The target is thioredoxin-like protein 2 from Plasmodiidae.

Target sequence: MFFLQNLKKITHPKYLCTTIRRNVYTELNKIDDYLSKVNGNKLVVAQFGASWCAPCKKMKPVIEKLGEDNDNIESLYIDIDEFPELGENEDINELPTILLRKNGKYLDKIIGMNESDLIKAVEKHQSD

Starting binder sequence: ETWPQRNARGFRMLYRLFLRHGAGSAESRREFQPVVRRIIRVHREYLREVLRTGTASAEEIRQTRALIAEEERVLRELEAQ

All structures and binding effects described here are computed predictions, not laboratory measurements.

## Candidate 1

The starting binder, our first working design, receives Gly10→Asp + Glu31→Lys + Phe32→Leu. The predicted effect is strongly negative. Originally, binder Glu31 and Phe32 lie against target Trp52, and Glu31 forms a salt bridge with target Lys57. The mutant cannot be placed reliably, so repulsion between the two lysines is only a possible explanation.

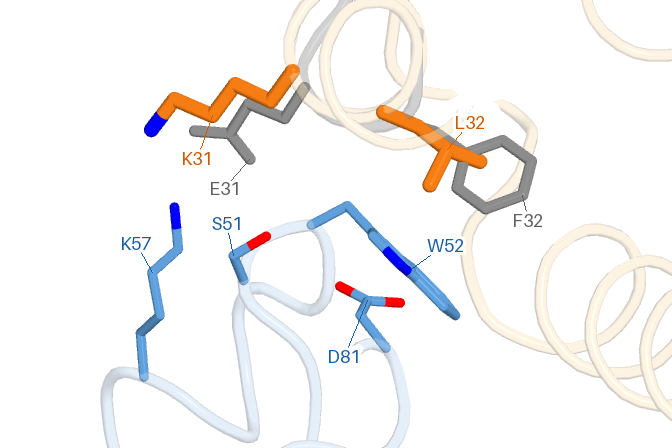
Glu31→Lys + Phe32→Leu overlaid on the earlier pose near target Trp52 and Lys57, with old side chains gray, new ones orange and target residues blue. In every panel, a dashed line is a polar contact in that particular model; the description keeps to bonds found in a majority of the models.

## Candidate 2

Met13→Tyr + Ser28→Gly has a strongly positive predicted effect. Tyr13 retains methionine's contacts with target Pro84 and Gly87, reaches Glu88 and hydrogen-bonds to the Ile92 backbone. Gly28 gives up serine's hydrogen bond to the target Trp52 backbone, while binder Glu27 gains a salt bridge to target Lys57. The broad aromatic ring plausibly helps, although neither mutation is tested alone. Both enter the working design.

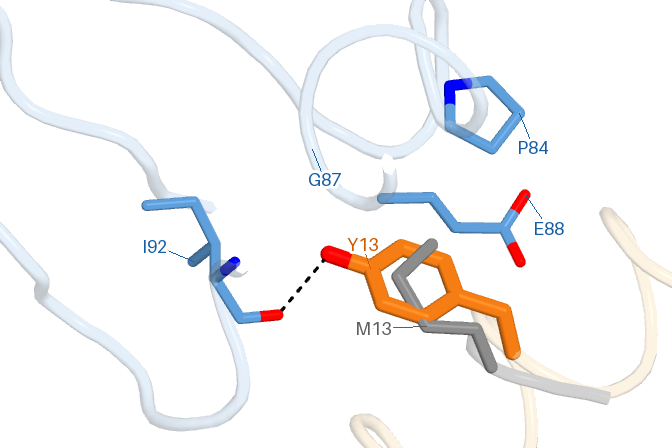
Met13→Tyr beside target Pro84, Gly87, Glu88 and Ile92.

## Candidate 3

For Arg9→Asn + Tyr13→Leu + Arg16→Ala, the predicted effect is strongly negative. Short, neutral Asn9 cannot maintain the salt bridge to target Glu88. Leu13 loses both the contact with target Pro84 and the hydrogen bond to Ile92, and the binder shifts. Arg16 only grazed the target, making the other two mutations likelier causes.

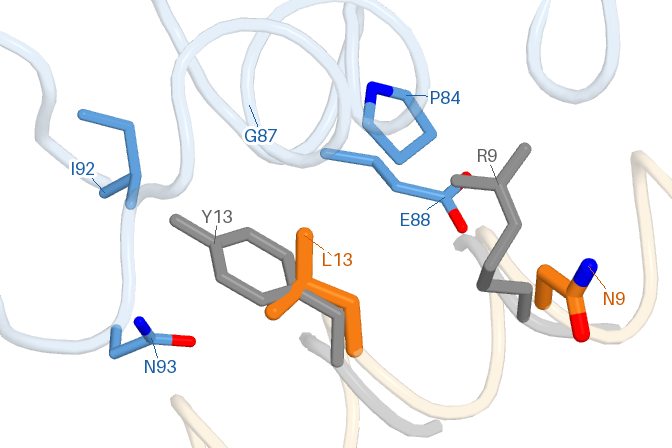
Tyr13→Leu + Arg9→Asn near target Pro84, Glu88 and Ile92.

## Candidate 4

With Ala8→Thr + His21→Tyr + Val42→Arg, the predicted effect is positive. On the binder's second helix, Arg42 forms a salt bridge to target Glu82 where valine had no stable partner, and Arg38 joins it. Tyr21 still rests against target Glu94 and Leu95 but lacks histidine's hydrogen bonds, and binder Arg20 loses its bridge to Glu94. Position 8 makes no lasting contact either way. The new charge pairs may outweigh the losses, and all three mutations are carried forward.

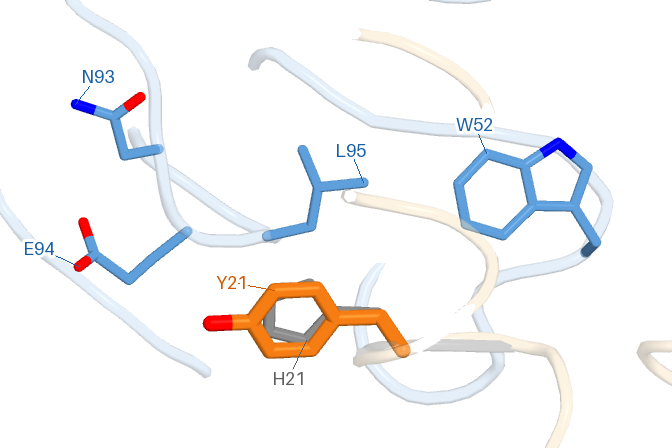
His21→Tyr beside target Glu94 and Leu95.

## Candidate 5

Arg9→Trp + Arg16→Tyr + Arg20→Gln gives a strongly negative predicted effect. Trp9 forfeits the salt bridge to target Glu88, and Gln20 loses arginine's hydrogen bond to the target Asn93 backbone. Removing three positive charges from the binder's first helix probably makes it a poorer match for this acidic surface.

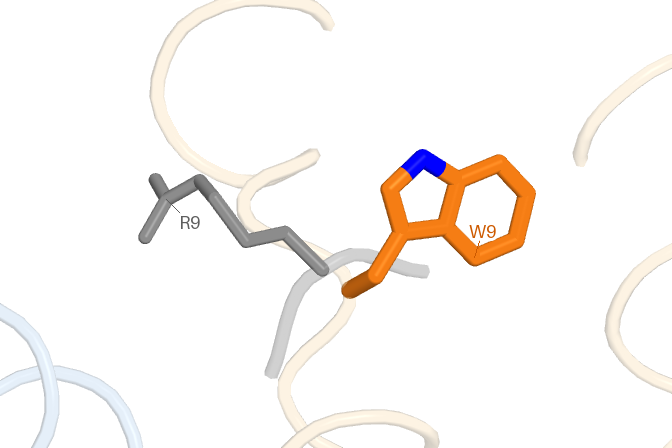
Arg9→Trp with the old binder overlaid on the new pose and no target residue near enough to draw.

## Candidate 6

The predicted effect of Arg6→Val + Arg16→His is negative. The two arginines only brush target Glu85 and Asn93, respectively, and their replacements make no stable contact. However, the unchanged binder Arg9 also loses its salt bridge to target Glu88. Peripheral residues may therefore matter by supporting a neighbor's interaction.

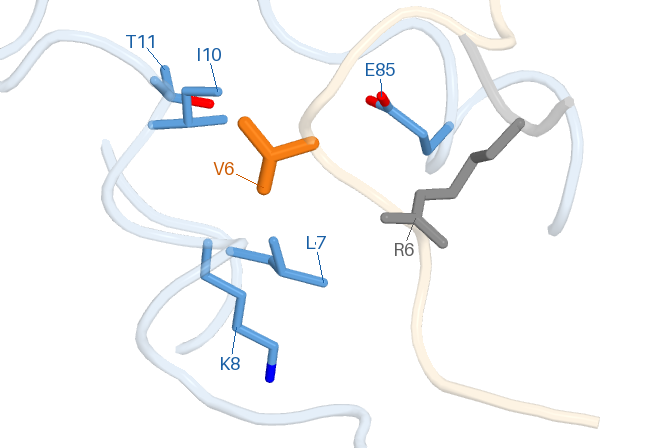
Arg6→Val near target Leu7, Ile10 and Glu85, with the old binder overlaid on the new pose.

## Candidate 7

Next comes Tyr13→Asn + Gly28→Met, whose predicted effect is strongly negative. Of tyrosine's target partners, the smaller Asn13 keeps only Glu88. Met28 makes fuller contact with target Trp52 than glycine did, but the binder moves, and its Glu27 and Glu31 both lose their bridges to target Lys57. A local gain in packing can come with wider losses.

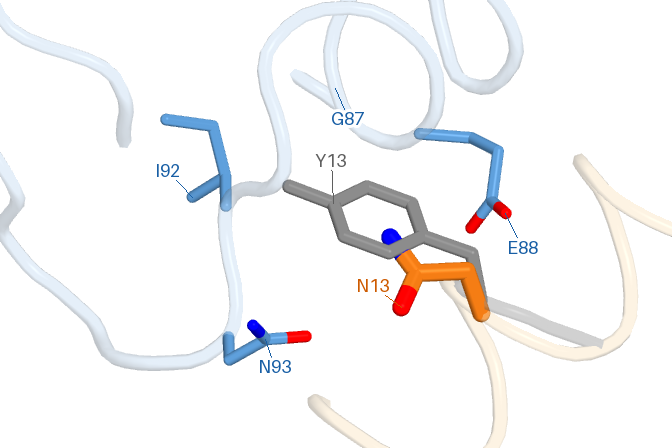
Tyr13→Asn near target Gly87, Glu88 and Ile92, with the old binder overlaid on the new pose.

## Candidate 8

Combining Tyr13→Asp + Glu31→Ile + Phe32→Met produces a strongly negative predicted effect. Asp13 replaces the ring's contacts with a negative charge near target Glu88, where repulsion is likely. Ile31 and Met32 still touch target Trp52, but the binder is displaced and its salt bridges to target Lys57 and Glu82 disappear.

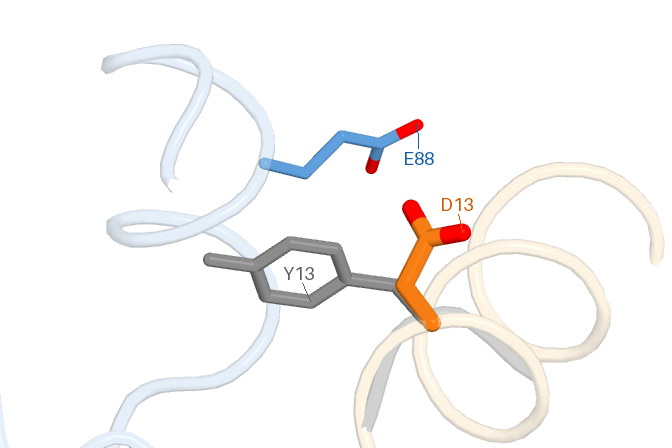
Tyr13→Asp beside target Glu88, with the old binder overlaid on the new pose.

## Candidate 9

For Leu14→Arg + Leu17→Trp + Arg20→Lys, the effect is predicted to be strongly negative. In the working design, both leucines sit against target Ile80, while Arg20 hydrogen-bonds to the target Asn93 backbone. No reliable arrangement emerges for the mutant. A charged side chain and a bulky ring may fit poorly where the leucines sat, but there are no new contacts to confirm this.

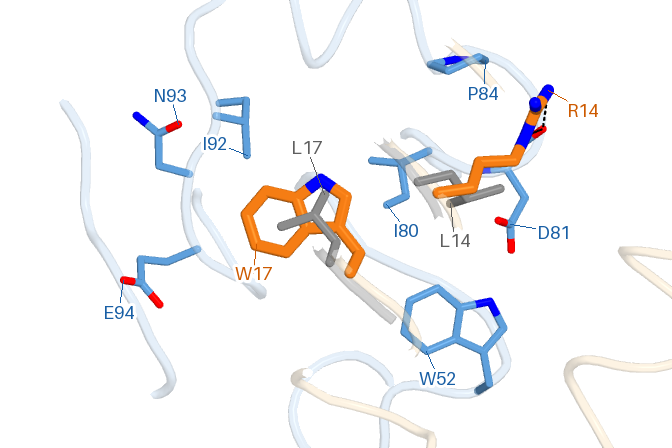
Leu17→Trp + Leu14→Arg with target Ile80, Asp81 and Asn93.

## Candidate 10

Arg6→Lys + Arg9→His + Glu27→Arg is strongly negative in its predicted effect. Lys6 loses a glancing contact with target Glu85, His9 fails to keep the bridge to target Glu88, and the binder shifts. Arg27 also puts a positive charge beside target Lys57, probably turning attraction into repulsion.

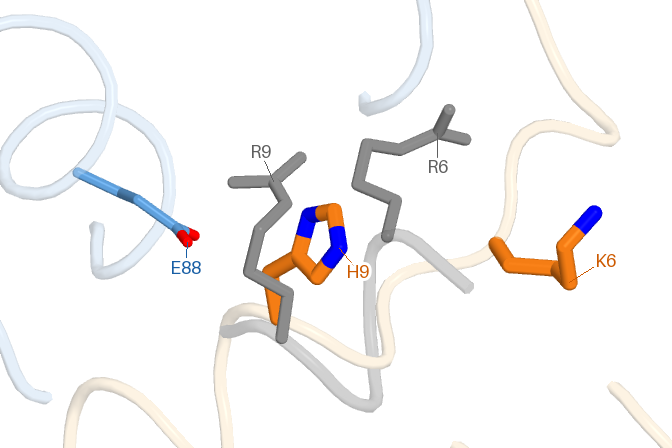
Arg9→His + Arg6→Lys near target Glu88, with the old binder overlaid on the new pose.

## Candidate 11

With Tyr13→Asn + Phe32→Met + Val35→Thr, the predicted effect is strongly negative. Met32 preserves contact with target Trp52, and Thr35 adds a hydrogen bond to target Asp81. Yet Asn13 merely skims target Ile92 and Asn93, and binder Arg42 loses its bridge to target Glu82. The added polar contact apparently cannot compensate.

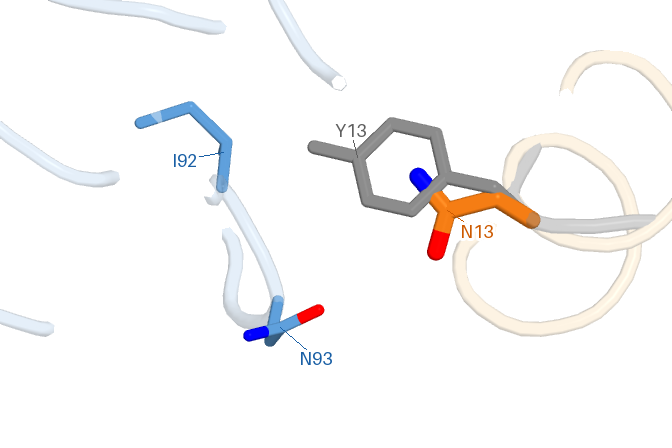
Tyr13→Asn near target Ile92 and Asn93, with the old binder overlaid on the new pose.

## Candidate 12

Gly22→Glu + Val42's successor Arg42→Ile has a strongly negative predicted effect. Where glycine hardly reached the target, Glu22 meets target Trp52 and Cys53 and hydrogen-bonds to the Ala54 backbone. Meanwhile, target Glu82 loses its salt bridges to both binder positions 38 and 42. That loss may dominate, although partly burying the new glutamate could also be costly.

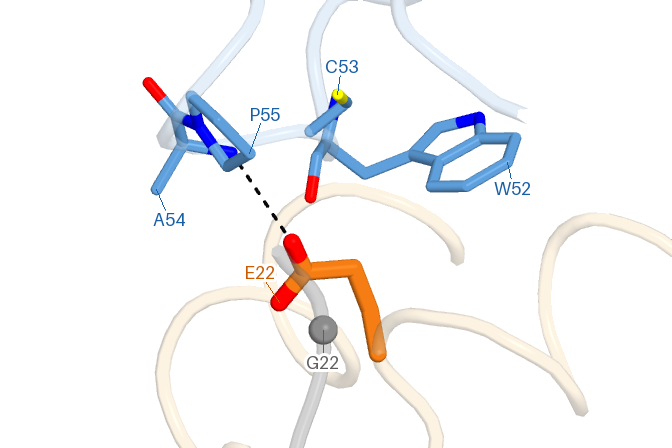
Gly22→Glu beside target Trp52, Cys53 and Ala54.

## Candidate 13

The predicted effect of Phe18→Met + Glu31→His + Arg42→Tyr is strongly negative. Met18 and His31 remain against target Trp52, but Tyr42 finds no stable partner. The binder repositions and loses its bridges to target Lys57 and Glu82, suggesting that contact with the tryptophan is insufficient without these charge pairs.

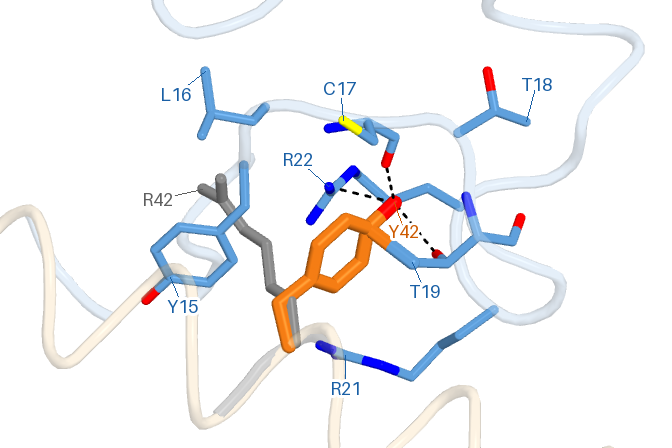
Arg42→Tyr near target Tyr15, Thr19 and Arg22, with the old binder overlaid on the new pose.

## Candidate 14

Gly10→Glu + Leu14→Phe + Glu31→Arg yields a strongly negative predicted effect. Glu10 gains fuller contact with target Pro84 but approaches the acidic Glu85 and Glu88. Arg31 faces target Lys57 with a like charge in place of a salt bridge. Phe14, though larger than leucine, meets target Ile80 and Asp81 only lightly. Both charge and shape seem less suitable.

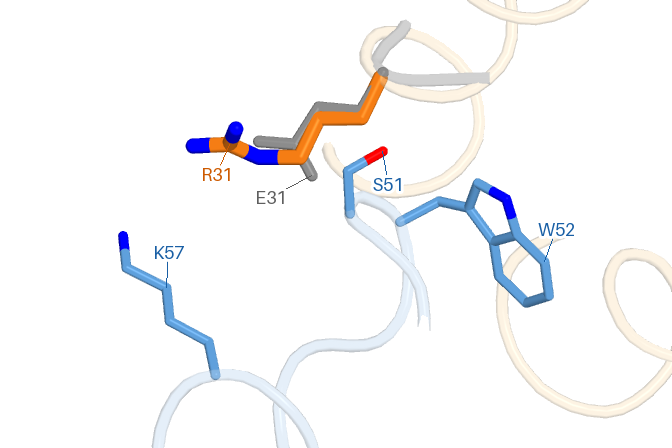
Glu31→Arg beside target Ser51, Trp52 and Lys57.

## Candidate 15

For Arg6→Leu + Arg9→Met + Phe18→Trp, the predicted effect is strongly negative. Position 6 remains marginal, and Trp18 keeps contact with target Trp52 as the binder shifts. Met9 is long and flexible but uncharged, so the bridge to target Glu88 disappears, a plausible contributor here as in every other replacement of Arg9.

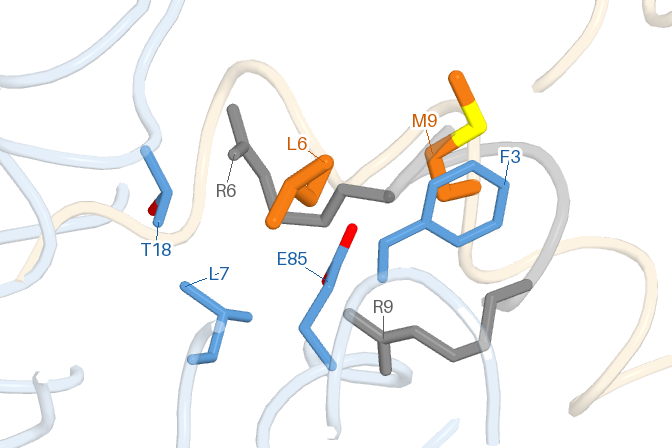
Arg6→Leu + Arg9→Met near target Phe3, Leu7 and Glu85, with the old binder overlaid on the new pose.

## Candidate 16

Arg6→Lys + Tyr13→Phe + Leu14→Met has an essentially neutral predicted effect. Lys6 still grazes target Glu85, while Met14 keeps target Asp81 but loses Ile80. Phe13 lacks the hydroxyl that bonded to target Ile92, yet covers that residue along with Pro84, Gly87 and Glu88. This suggests that the ring matters more than the hydrogen bond. The working design stays unchanged.

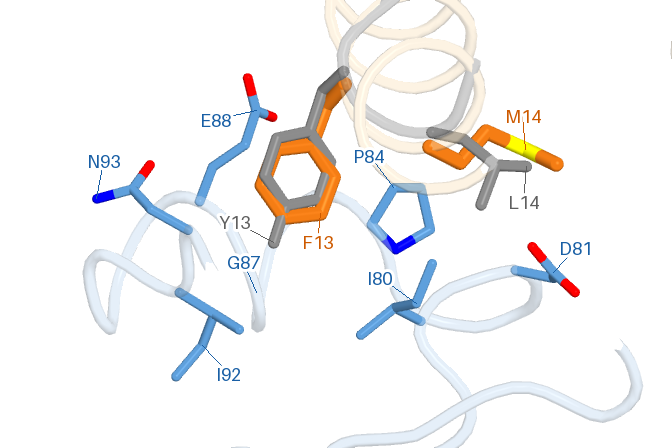
Tyr13→Phe + Leu14→Met near target Asp81, Pro84, Glu88 and Ile92.

## The resulting design

The best design is candidate 4, which carries Ala8→Thr + Met13→Tyr + His21→Tyr + Ser28→Gly + Val42→Arg and is predicted to be a large improvement on the start.

Final binder sequence: ETWPQRNTRGFRYLYRLFLRYGAGSAEGRREFQPVVRRIIRRHREYLREVLRTGTASAEEIRQTRALIAEEERVLRELEAQ

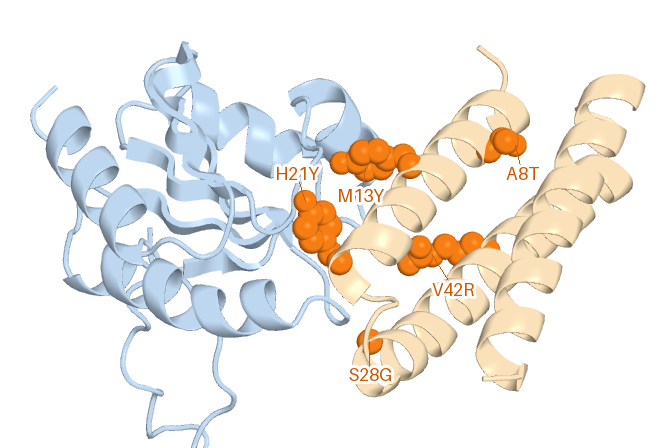
The final complex, with the target pale blue, the binder pale orange and side chains that differ from the start as orange spheres.

Because the mutations come in groups, preferences at single positions are inferences. On the binder's first helix, the predictions favor an aromatic ring at 13, tyrosine or phenylalanine, over target Pro84, Gly87 and Glu88, together with Arg9 paired to Glu88. Leucines at 14 and 17 suit target Ile80, and methionine appears tolerable at 14. Binder Arg20 and Tyr21 line the target loop from Asn93 to Leu95.

Binder Phe18 and Phe32 offer hydrophobic surfaces to target Trp52. On the second helix, the predictions favor glutamates at 27 and 31 for target Lys57, and arginines at 38 and 42 for target Glu82.

They disfavor small polar residues at 13, acids at 10 or 13, positive charges at 27 or 31, and combinations that put charge or large rings at 14 and 17. Extra contacts elsewhere are generally not predicted to repay the loss of the ring at 13 or the salt bridges to target Lys57, Glu82 and Glu88.